The target is the divalent-cation tolerance protein CutA from Cyanobacteriota.

Target sequence: MADPSAIWLVLTTEADADRAGTLAEALLQRRLVACVSLTPIHSLFHWQGELTRDNEVQLLLKTSEACLEPLRLALTELHSYDTPEWVSWQVETSPAYGAWARDAVSSDALPPAVSETPESGPPAG

Starting binder sequence: QRQAWPEEVWLIMVRGFNEILEAMPRIAELARSEEEVDAVLDRLFGRVYDAVLREIEGQGEEVRERARRRNRRVYEAYRRRLLAALRARQ

Predicted complex (target, then binder):
């Protein structure tokens, strides 16, 4: 059953803190995410037959279901990697947090006019 | 792949694409035809690509082809949005 407070989480990873911050700011400006958490991580993976180790920054994105496809497309436009990571899942939130998060985002095809700035700040999040 | 753009190149693209995106409501309002949309987008994306080319001067064709590919992909995505908005207005 549909939960009107339902929110989606999305993980993607950027090459460093500056890139992650710039990407996060762009996504927030487009109102495609309600919140972005940035976490330094140490990634290990095989690449071209070698175990590779990188310091990266993980972005945890909180958004609505309606914004998932526009957000995925925006990552292909803005992400510093050609094929950005996308891992997503739906979560439950408190009703107040979910309502705030849904009001913070917009899935409109064009960006909002300058006067569409949200009126209240986020709850702790 | 996981090959990140050089930071300076990437910033040019991100800032340029965001500036174009912010202009899109005005473009949709003023353009009278698909040809006018194309002309405006060609000019705006051309400026971004020219700035990228200046930043990667002396680098190989592979880097230039990566830049061309991303610029074209974003161009086409924004064009589709503008044409949809134009048709909705008419």
């Amino acid at each position: 059953m549909a939960d009107p407070s339902a929110i989606w989480l999305v993980l993607t990873t950027e090459a460093d803190a500056d890139r992650a911050g710039t990407l996060a700011e762009a996504l927030l400006q487009r109102r495609l995410v309600a919140c972005v958490s940035l976490t330094p991580i140490h990634s290990l993976f095989h690449w071209q037959g070698e175990l590779t180790r990188d310091n990266e920054v993980q972005l945890l994105l909180k958004t609505s279901e309606a914004c998932l496809e526009p957000l995925r497309l925006a990552l292909t436009e803005l992400h510093s990697y050609d094929t950005p990571e996308w891992v997503s899942w739906q979560v439950e939130t408190s009703p107040a947090y979910g309502a705030w998060a849904r009001d913070a985002v917009s899935s409109d095809a064009l960006p909002p006019a300058v006067s569409e700035t949200p009126e209240s700040g986020p709850p702790a999040g | 792949q996981r090959q990140a753009w050089p930071e300076e190149v990437w910033l040019i693209m991100v800032r340029g694409f965001n500036e174009i995106l912010e202009a899109m409501p005005r473009i949709a309002e003023l353009a009278r035809s698909e040809e006018e949309v194309d002309a405006v987008l060609d000019r705006l994306f051309g400026r971004v690509y020219d700035a990228v080319l200046r930043e990667i001067e002396g680098q190989g064709e592979e880097v230039r082809e990566r830049a061309r590919r991303r610029n074209r992909r974003v161009y086409e995505a924004y064009r589709r949005r503008l044409l949809a908005a134009l048709r909705a207005r008419q």

All structures and binding outcomes here are predictions from computed models of the complex, not measurements.

## Variant 1: W5->K + W10->Y

Binder W5 makes backbone hydrogen bonds to target R19 and S80, while binder W10 lies against R19, T22, H79 and S80 and hydrogen-bonds to the L78 backbone. Predicted binding is greatly weakened relative to the starting design, which remains the parent. The variant cannot be placed reliably. Losing the extensive W10 contacts is a plausible cause, but neither mutation is tested alone.

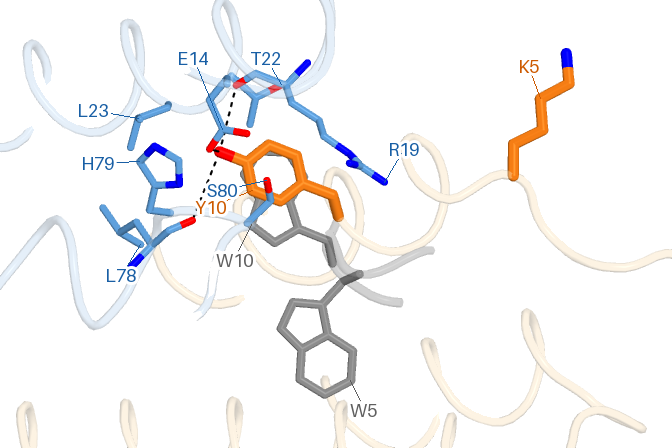
W5->K and W10->Y near target R19, T22, L78, H79 and S80, with old side chains gray, new ones orange and target residues blue. Each close-up shows one of several predicted models, with close polar atoms joined by dashes; the discussion ignores those that don't recur across predictions.

## Variant 2: R2->D

In the binder's N-terminal loop, R2 rests on target F45 and Y81 and forms a salt bridge with E56. Compared with the parent, the variant is predicted to bind worse. No dependable binding mode emerges; aspartate probably offers less packing surface and repels E56.

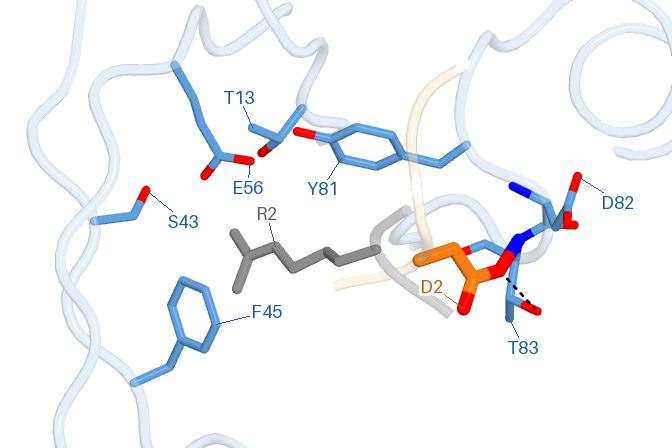
R2->D near target F45, E56 and Y81.

## Variant 3: A4->K + V52->M

Binder loop residue A4 touches target Y81, while V52 in helix 2 has no lasting target contact. With both mutations, predicted affinity stays about where it was, and the parent is retained. K4 still touches Y81, and M52 stays out of the interface. New hydrogen bonds from binder Q3 to target D82 and binder E22 to target Q29 bring no evident benefit.

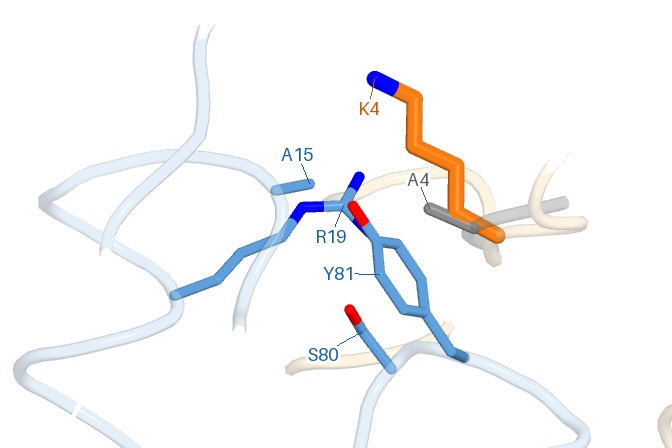
A4->K near target S80 and Y81.

## Variant 4: Q1->M

Binder Q1 lies against target W47, and its backbone hydrogen-bonds to T83. In a word, the prediction is neutral, so the parent stays. M1 keeps the W47 contact, suggesting that either side chain can cover this ring. The T83 bond disappears, and binder E22 gains one to target Q29.

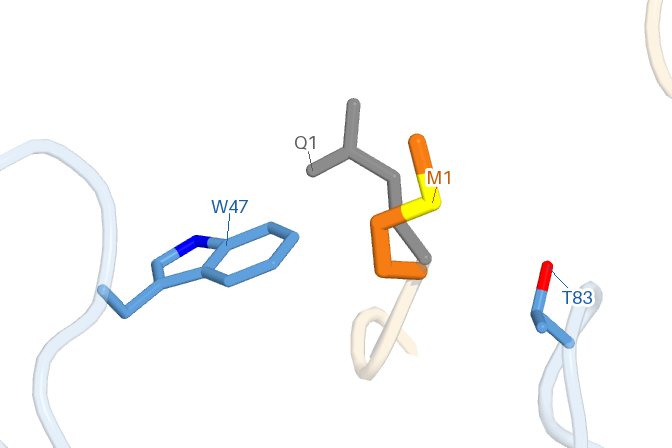
Q1->M beside target W47 and T83.

## Variant 5: P25->L

P25, in binder helix 1, sits against target P111. The bottom line is much poorer predicted binding, and the mutation is dropped. The model finds no reliable placement, possibly because leucine is too bulky to fit beside this target loop.

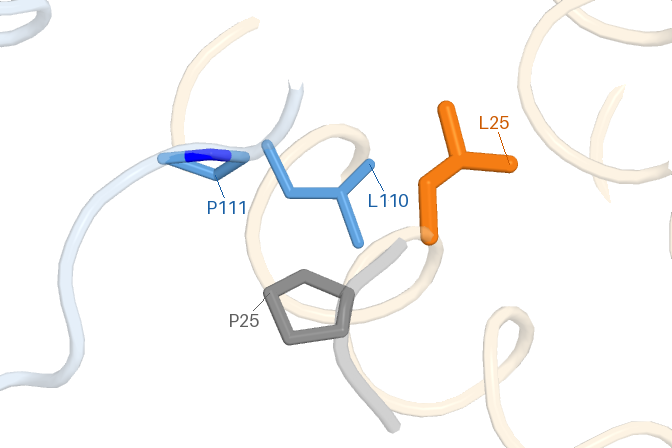
P25->L, overlaid on the parent's pose, near target L110 and P111.

## Variant 6: N18->F

N18, in binder helix 1, hydrogen-bonds to target R30. Computed binding is sharply weakened relative to the parent, which is kept. The variant's position is uncertain, but phenylalanine cannot make that hydrogen bond and may crowd the site.

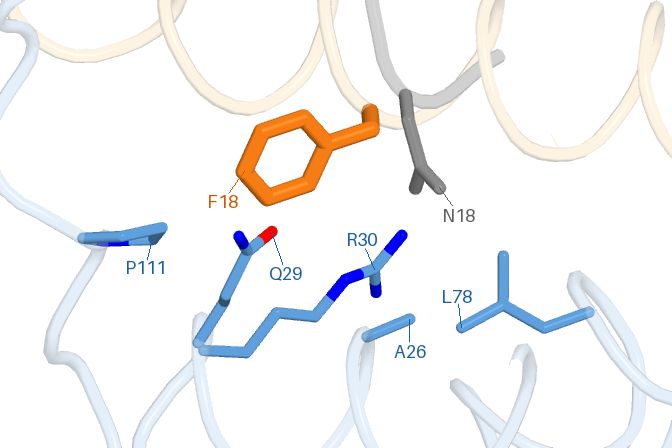
N18->F near target A26, Q29 and R30.

## Variant 7: E7->Q

E7, in binder helix 1, sits near the like charge of target D18. The variant's predicted binding is judged about equivalent to the parent's, and it is not adopted. Q7 only grazes target D18 and R19, so the repulsion it removes is probably minor.

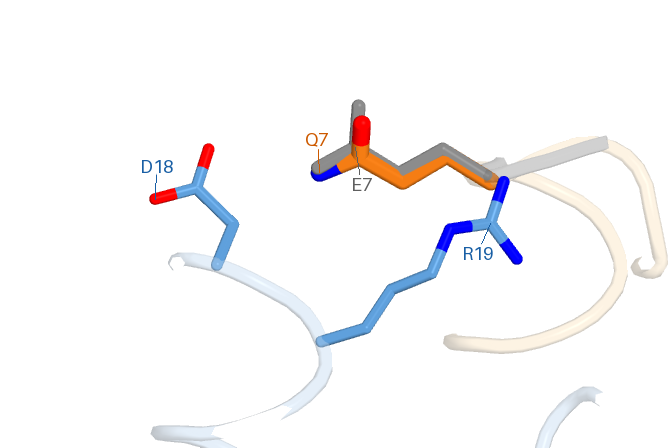
E7->Q beside target D18 and R19.

## Variant 8: P6->I + Y78->E

Binder loop residue P6 brushes target R19; Y78 in helix 3 hydrogen-bonds to target R30 and E77 and rests against E77. With this pair, predicted affinity falls steeply, and the parent stands. The complex is poorly defined. Replacing the ring with a negative charge beside E77 is a likely cause, although P6->I may contribute.

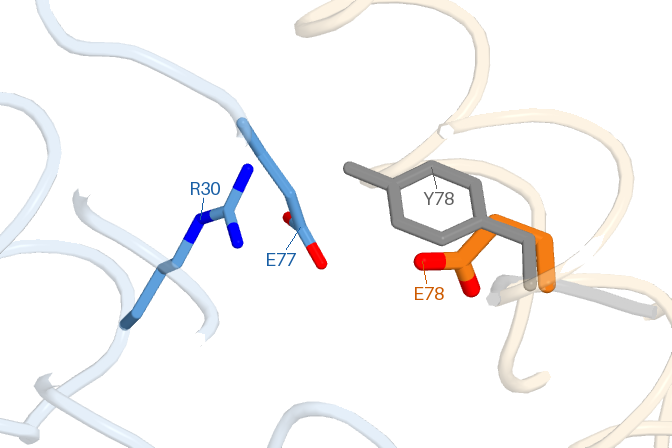
Y78->E, overlaid on the parent's pose, near target R30 and E77.

## Variant 9: L21->I + R70->P

Binder L21, in helix 1, contacts target R30 and P111. Binder R70, in helix 3, hydrogen-bonds to the target backbone at E77, H79 and Y81 and pairs with D82. In short, the prediction is far worse, and both mutations are discarded. No trustworthy pose results. Proline cannot replace the arginine's bonds and may distort the helix, though its effect cannot be separated from that of L21->I.

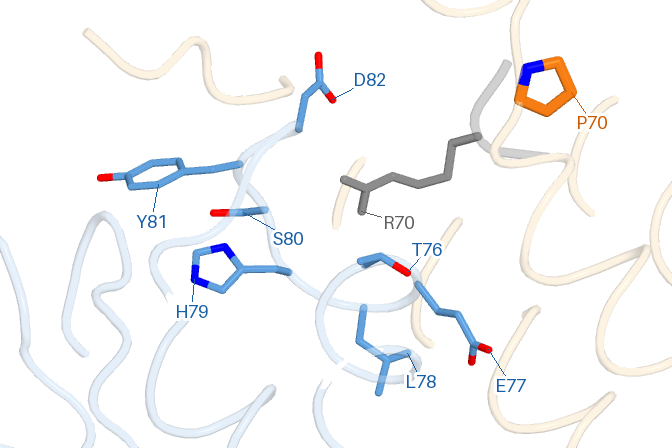
R70->P, overlaid on the parent's pose, near target E77, H79, Y81 and D82.

## Variant 10: F17->N + E22->N

In binder helix 1, F17 lightly touches target E77, and E22 just reaches target Q29. The net result is much poorer predicted binding, leaving the parent in place. The variant has no settled pose, and such marginal contacts do not explain the loss. Two asparagines might destabilize the helix.

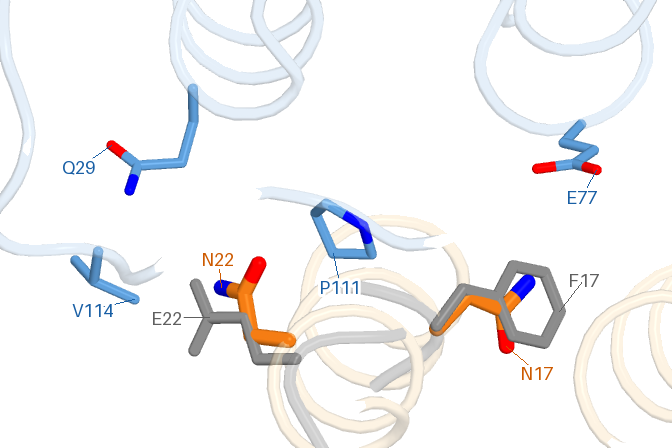
F17->N and E22->N near target Q29 and E77.

## Variant 11: L11->V + R66->I

Binder L11, in helix 1, grazes target T22, while R66 in helix 3 forms a salt bridge with target D82. Modelled binding is weakened relative to the parent, which is retained. New contacts cannot be assigned reliably. Losing the salt bridge may matter, as may placing two beta-branched residues in helices.

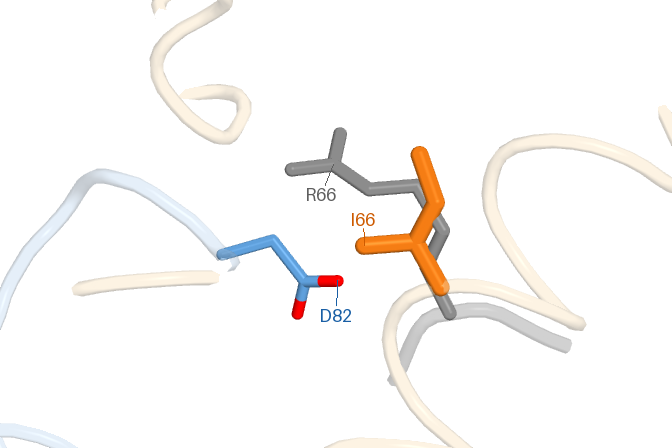
R66->I beside target D82.

## Variant 12: L21->Y

Binder L21 lies against target R30 and P111. Set against the parent, the variant is predicted to bind far better and becomes the new parent. Y21 keeps both contacts, and binder P25 now also reaches target P112 and A113. The flat ring probably suits the arginine and proline surfaces and helps seat the target loop against helix 1.

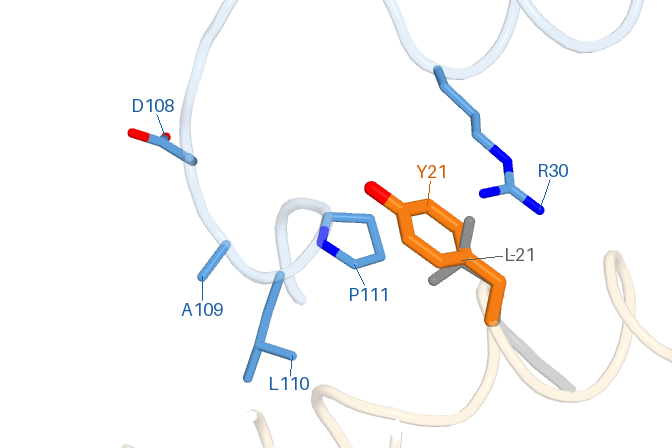
L21->Y near target R30, L110 and P111.

## Variant 13: L11->M + P25->S

Binder L11 skims target T22, and binder P25 contacts P111, P112 and A113. With these mutations, predicted affinity is essentially unchanged, and neither is kept. M11 remains peripheral, while S25 hydrogen-bonds to the P111 backbone, perhaps offsetting the lost packing.

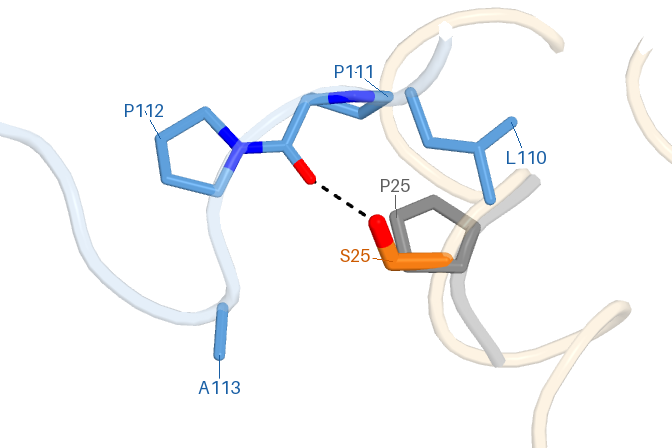
P25->S near target P111, P112 and A113.

## Variant 14: P25->L

This mutation recurs on the parent carrying Y21, where binder P25 meets target P111, P112 and A113. Put briefly, the prediction is far worse, and proline stays. L25 contacts target A109 and L110 instead. Binder Y21 loses target P111, binder M24 loses L110, and binder R70 loses its bond to Y81. The larger side chain appears to push the target loop out of register.

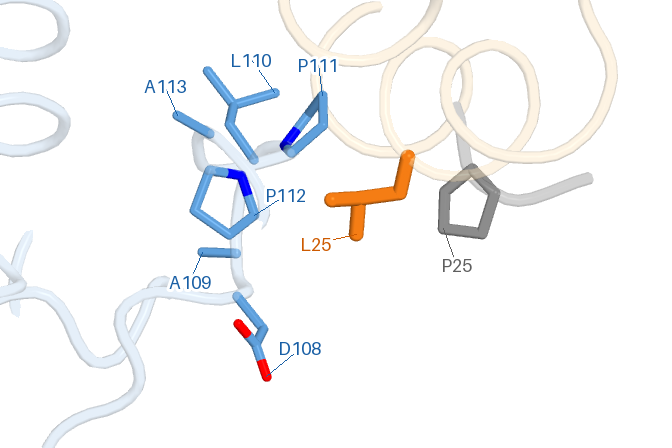
P25->L beside target residues D108 to A113.

## Variant 15: Y21->A

Binder Y21 rests on target R30 and P111. The bottom line is much poorer predicted binding, so tyrosine is retained. A21 scarcely reaches R30. Binder P25 loses target P112 and A113, and binder W5 loses its packing with S80, although binder F17 gains contact with E77. Alanine is probably too small to support the target loop.

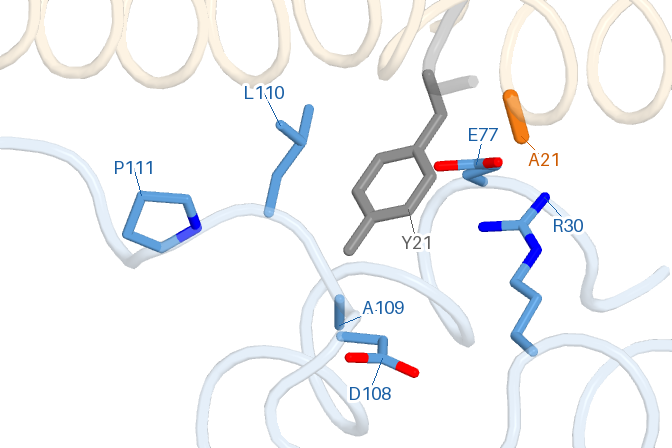
Y21->A near target R30, E77 and P111.

## Variant 16: W5->L

Besides its backbone bonds to target R19 and S80, binder W5 in this parent lies against S80 and hydrogen-bonds to D82. Predicted binding is improved, and the variant becomes the parent. L5 keeps only the backbone bonds, while binder A4 gains contact with target S80 and binder R81 with target A109. The smaller side chain may let the binder's loop settle closer.

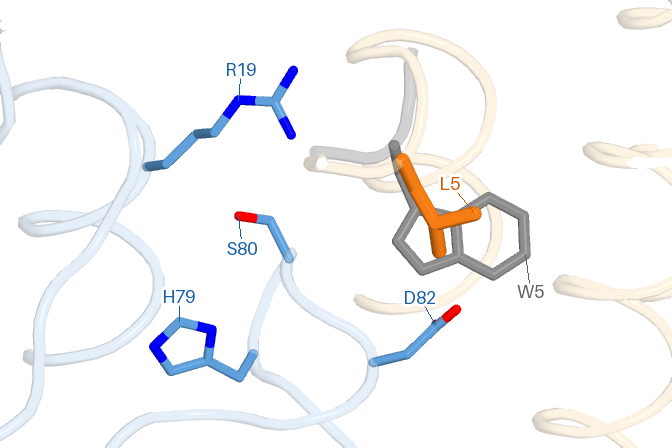
W5->L near target R19, S80 and D82.

## Variant 17: R64->A + A77->M

Neither R64 nor A77, both in binder helix 3, touches the target consistently. Against the parent, the variant's predicted binding is judged better, and both mutations are kept. M77 reaches target L73, while A64 stays outside the interface. Binder F17 now rests on target E77, and binder R81 hydrogen-bonds to the target A109 backbone and no longer sits near the like charge of R30. Added hydrophobic contact is a plausible reason, but neither mutation is isolated.

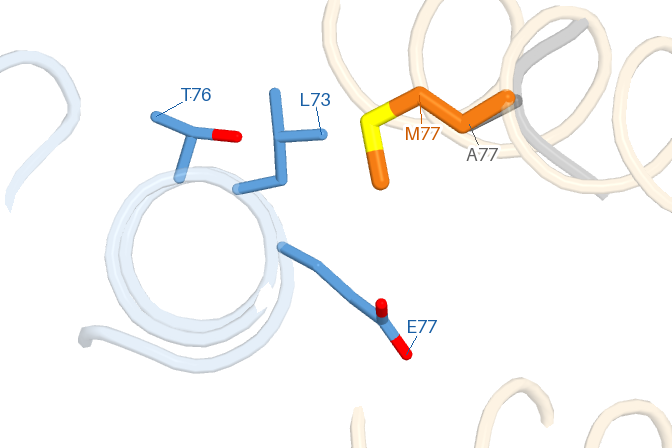
Binder A77->M near target L73, T76 and E77.

## Final design

Variant 17 is the best overall, carrying W5->L + L21->Y + R64->A + A77->M. It is predicted to bind far better than the starting design, with a confidently modelled interface.

Final sequence: QRQALPEEVWLIMVRGFNEIYEAMPRIAELARSEEEVDAVLDRLFGRVYDAVLREIEGQGEEVAERARRRNRRVYEMYRRRLLAALRARQ

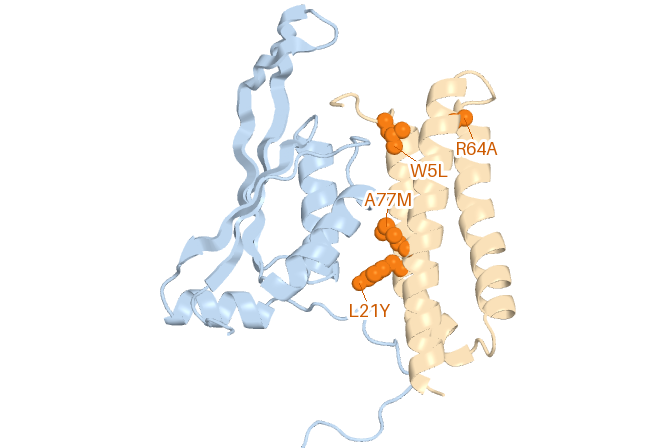
The final complex, with the target pale blue, the binder pale orange and side chains that differ from the start as orange spheres.

## What the predictions favor

At the target loop from A109 to A113, the predictions favor tyrosine over leucine or alanine at binder position 21, with a compact residue at 25. Proline works there, and serine appears tolerated. Nearby, binder M24 covers target L110, and position 18 seems to need a modestly sized hydrogen-bond partner for target R30.

At the binder's N-terminal end, they favor arginine at 2, facing target F45 and E56, and leucine over tryptophan at 5, where the backbone supplies the hydrogen bonds. Positions 1, 4 and 7 tolerate the substitutions tried.

Paired mutations give less certain support for binder W10 against target R19, T22, H79 and S80; binder R66 and R70 at target D82 and the nearby backbone; binder Y78 bridging target R30 and E77; and hydrophobic binder M77 on target L73.

The predictions disfavor aspartate at binder position 2, bulky hydrophobic residues at 18 or 25, and a very small side chain at 21. On the evidence of paired mutations, proline at 70, glutamate at 78 and asparagines at 17 and 22 are also best avoided.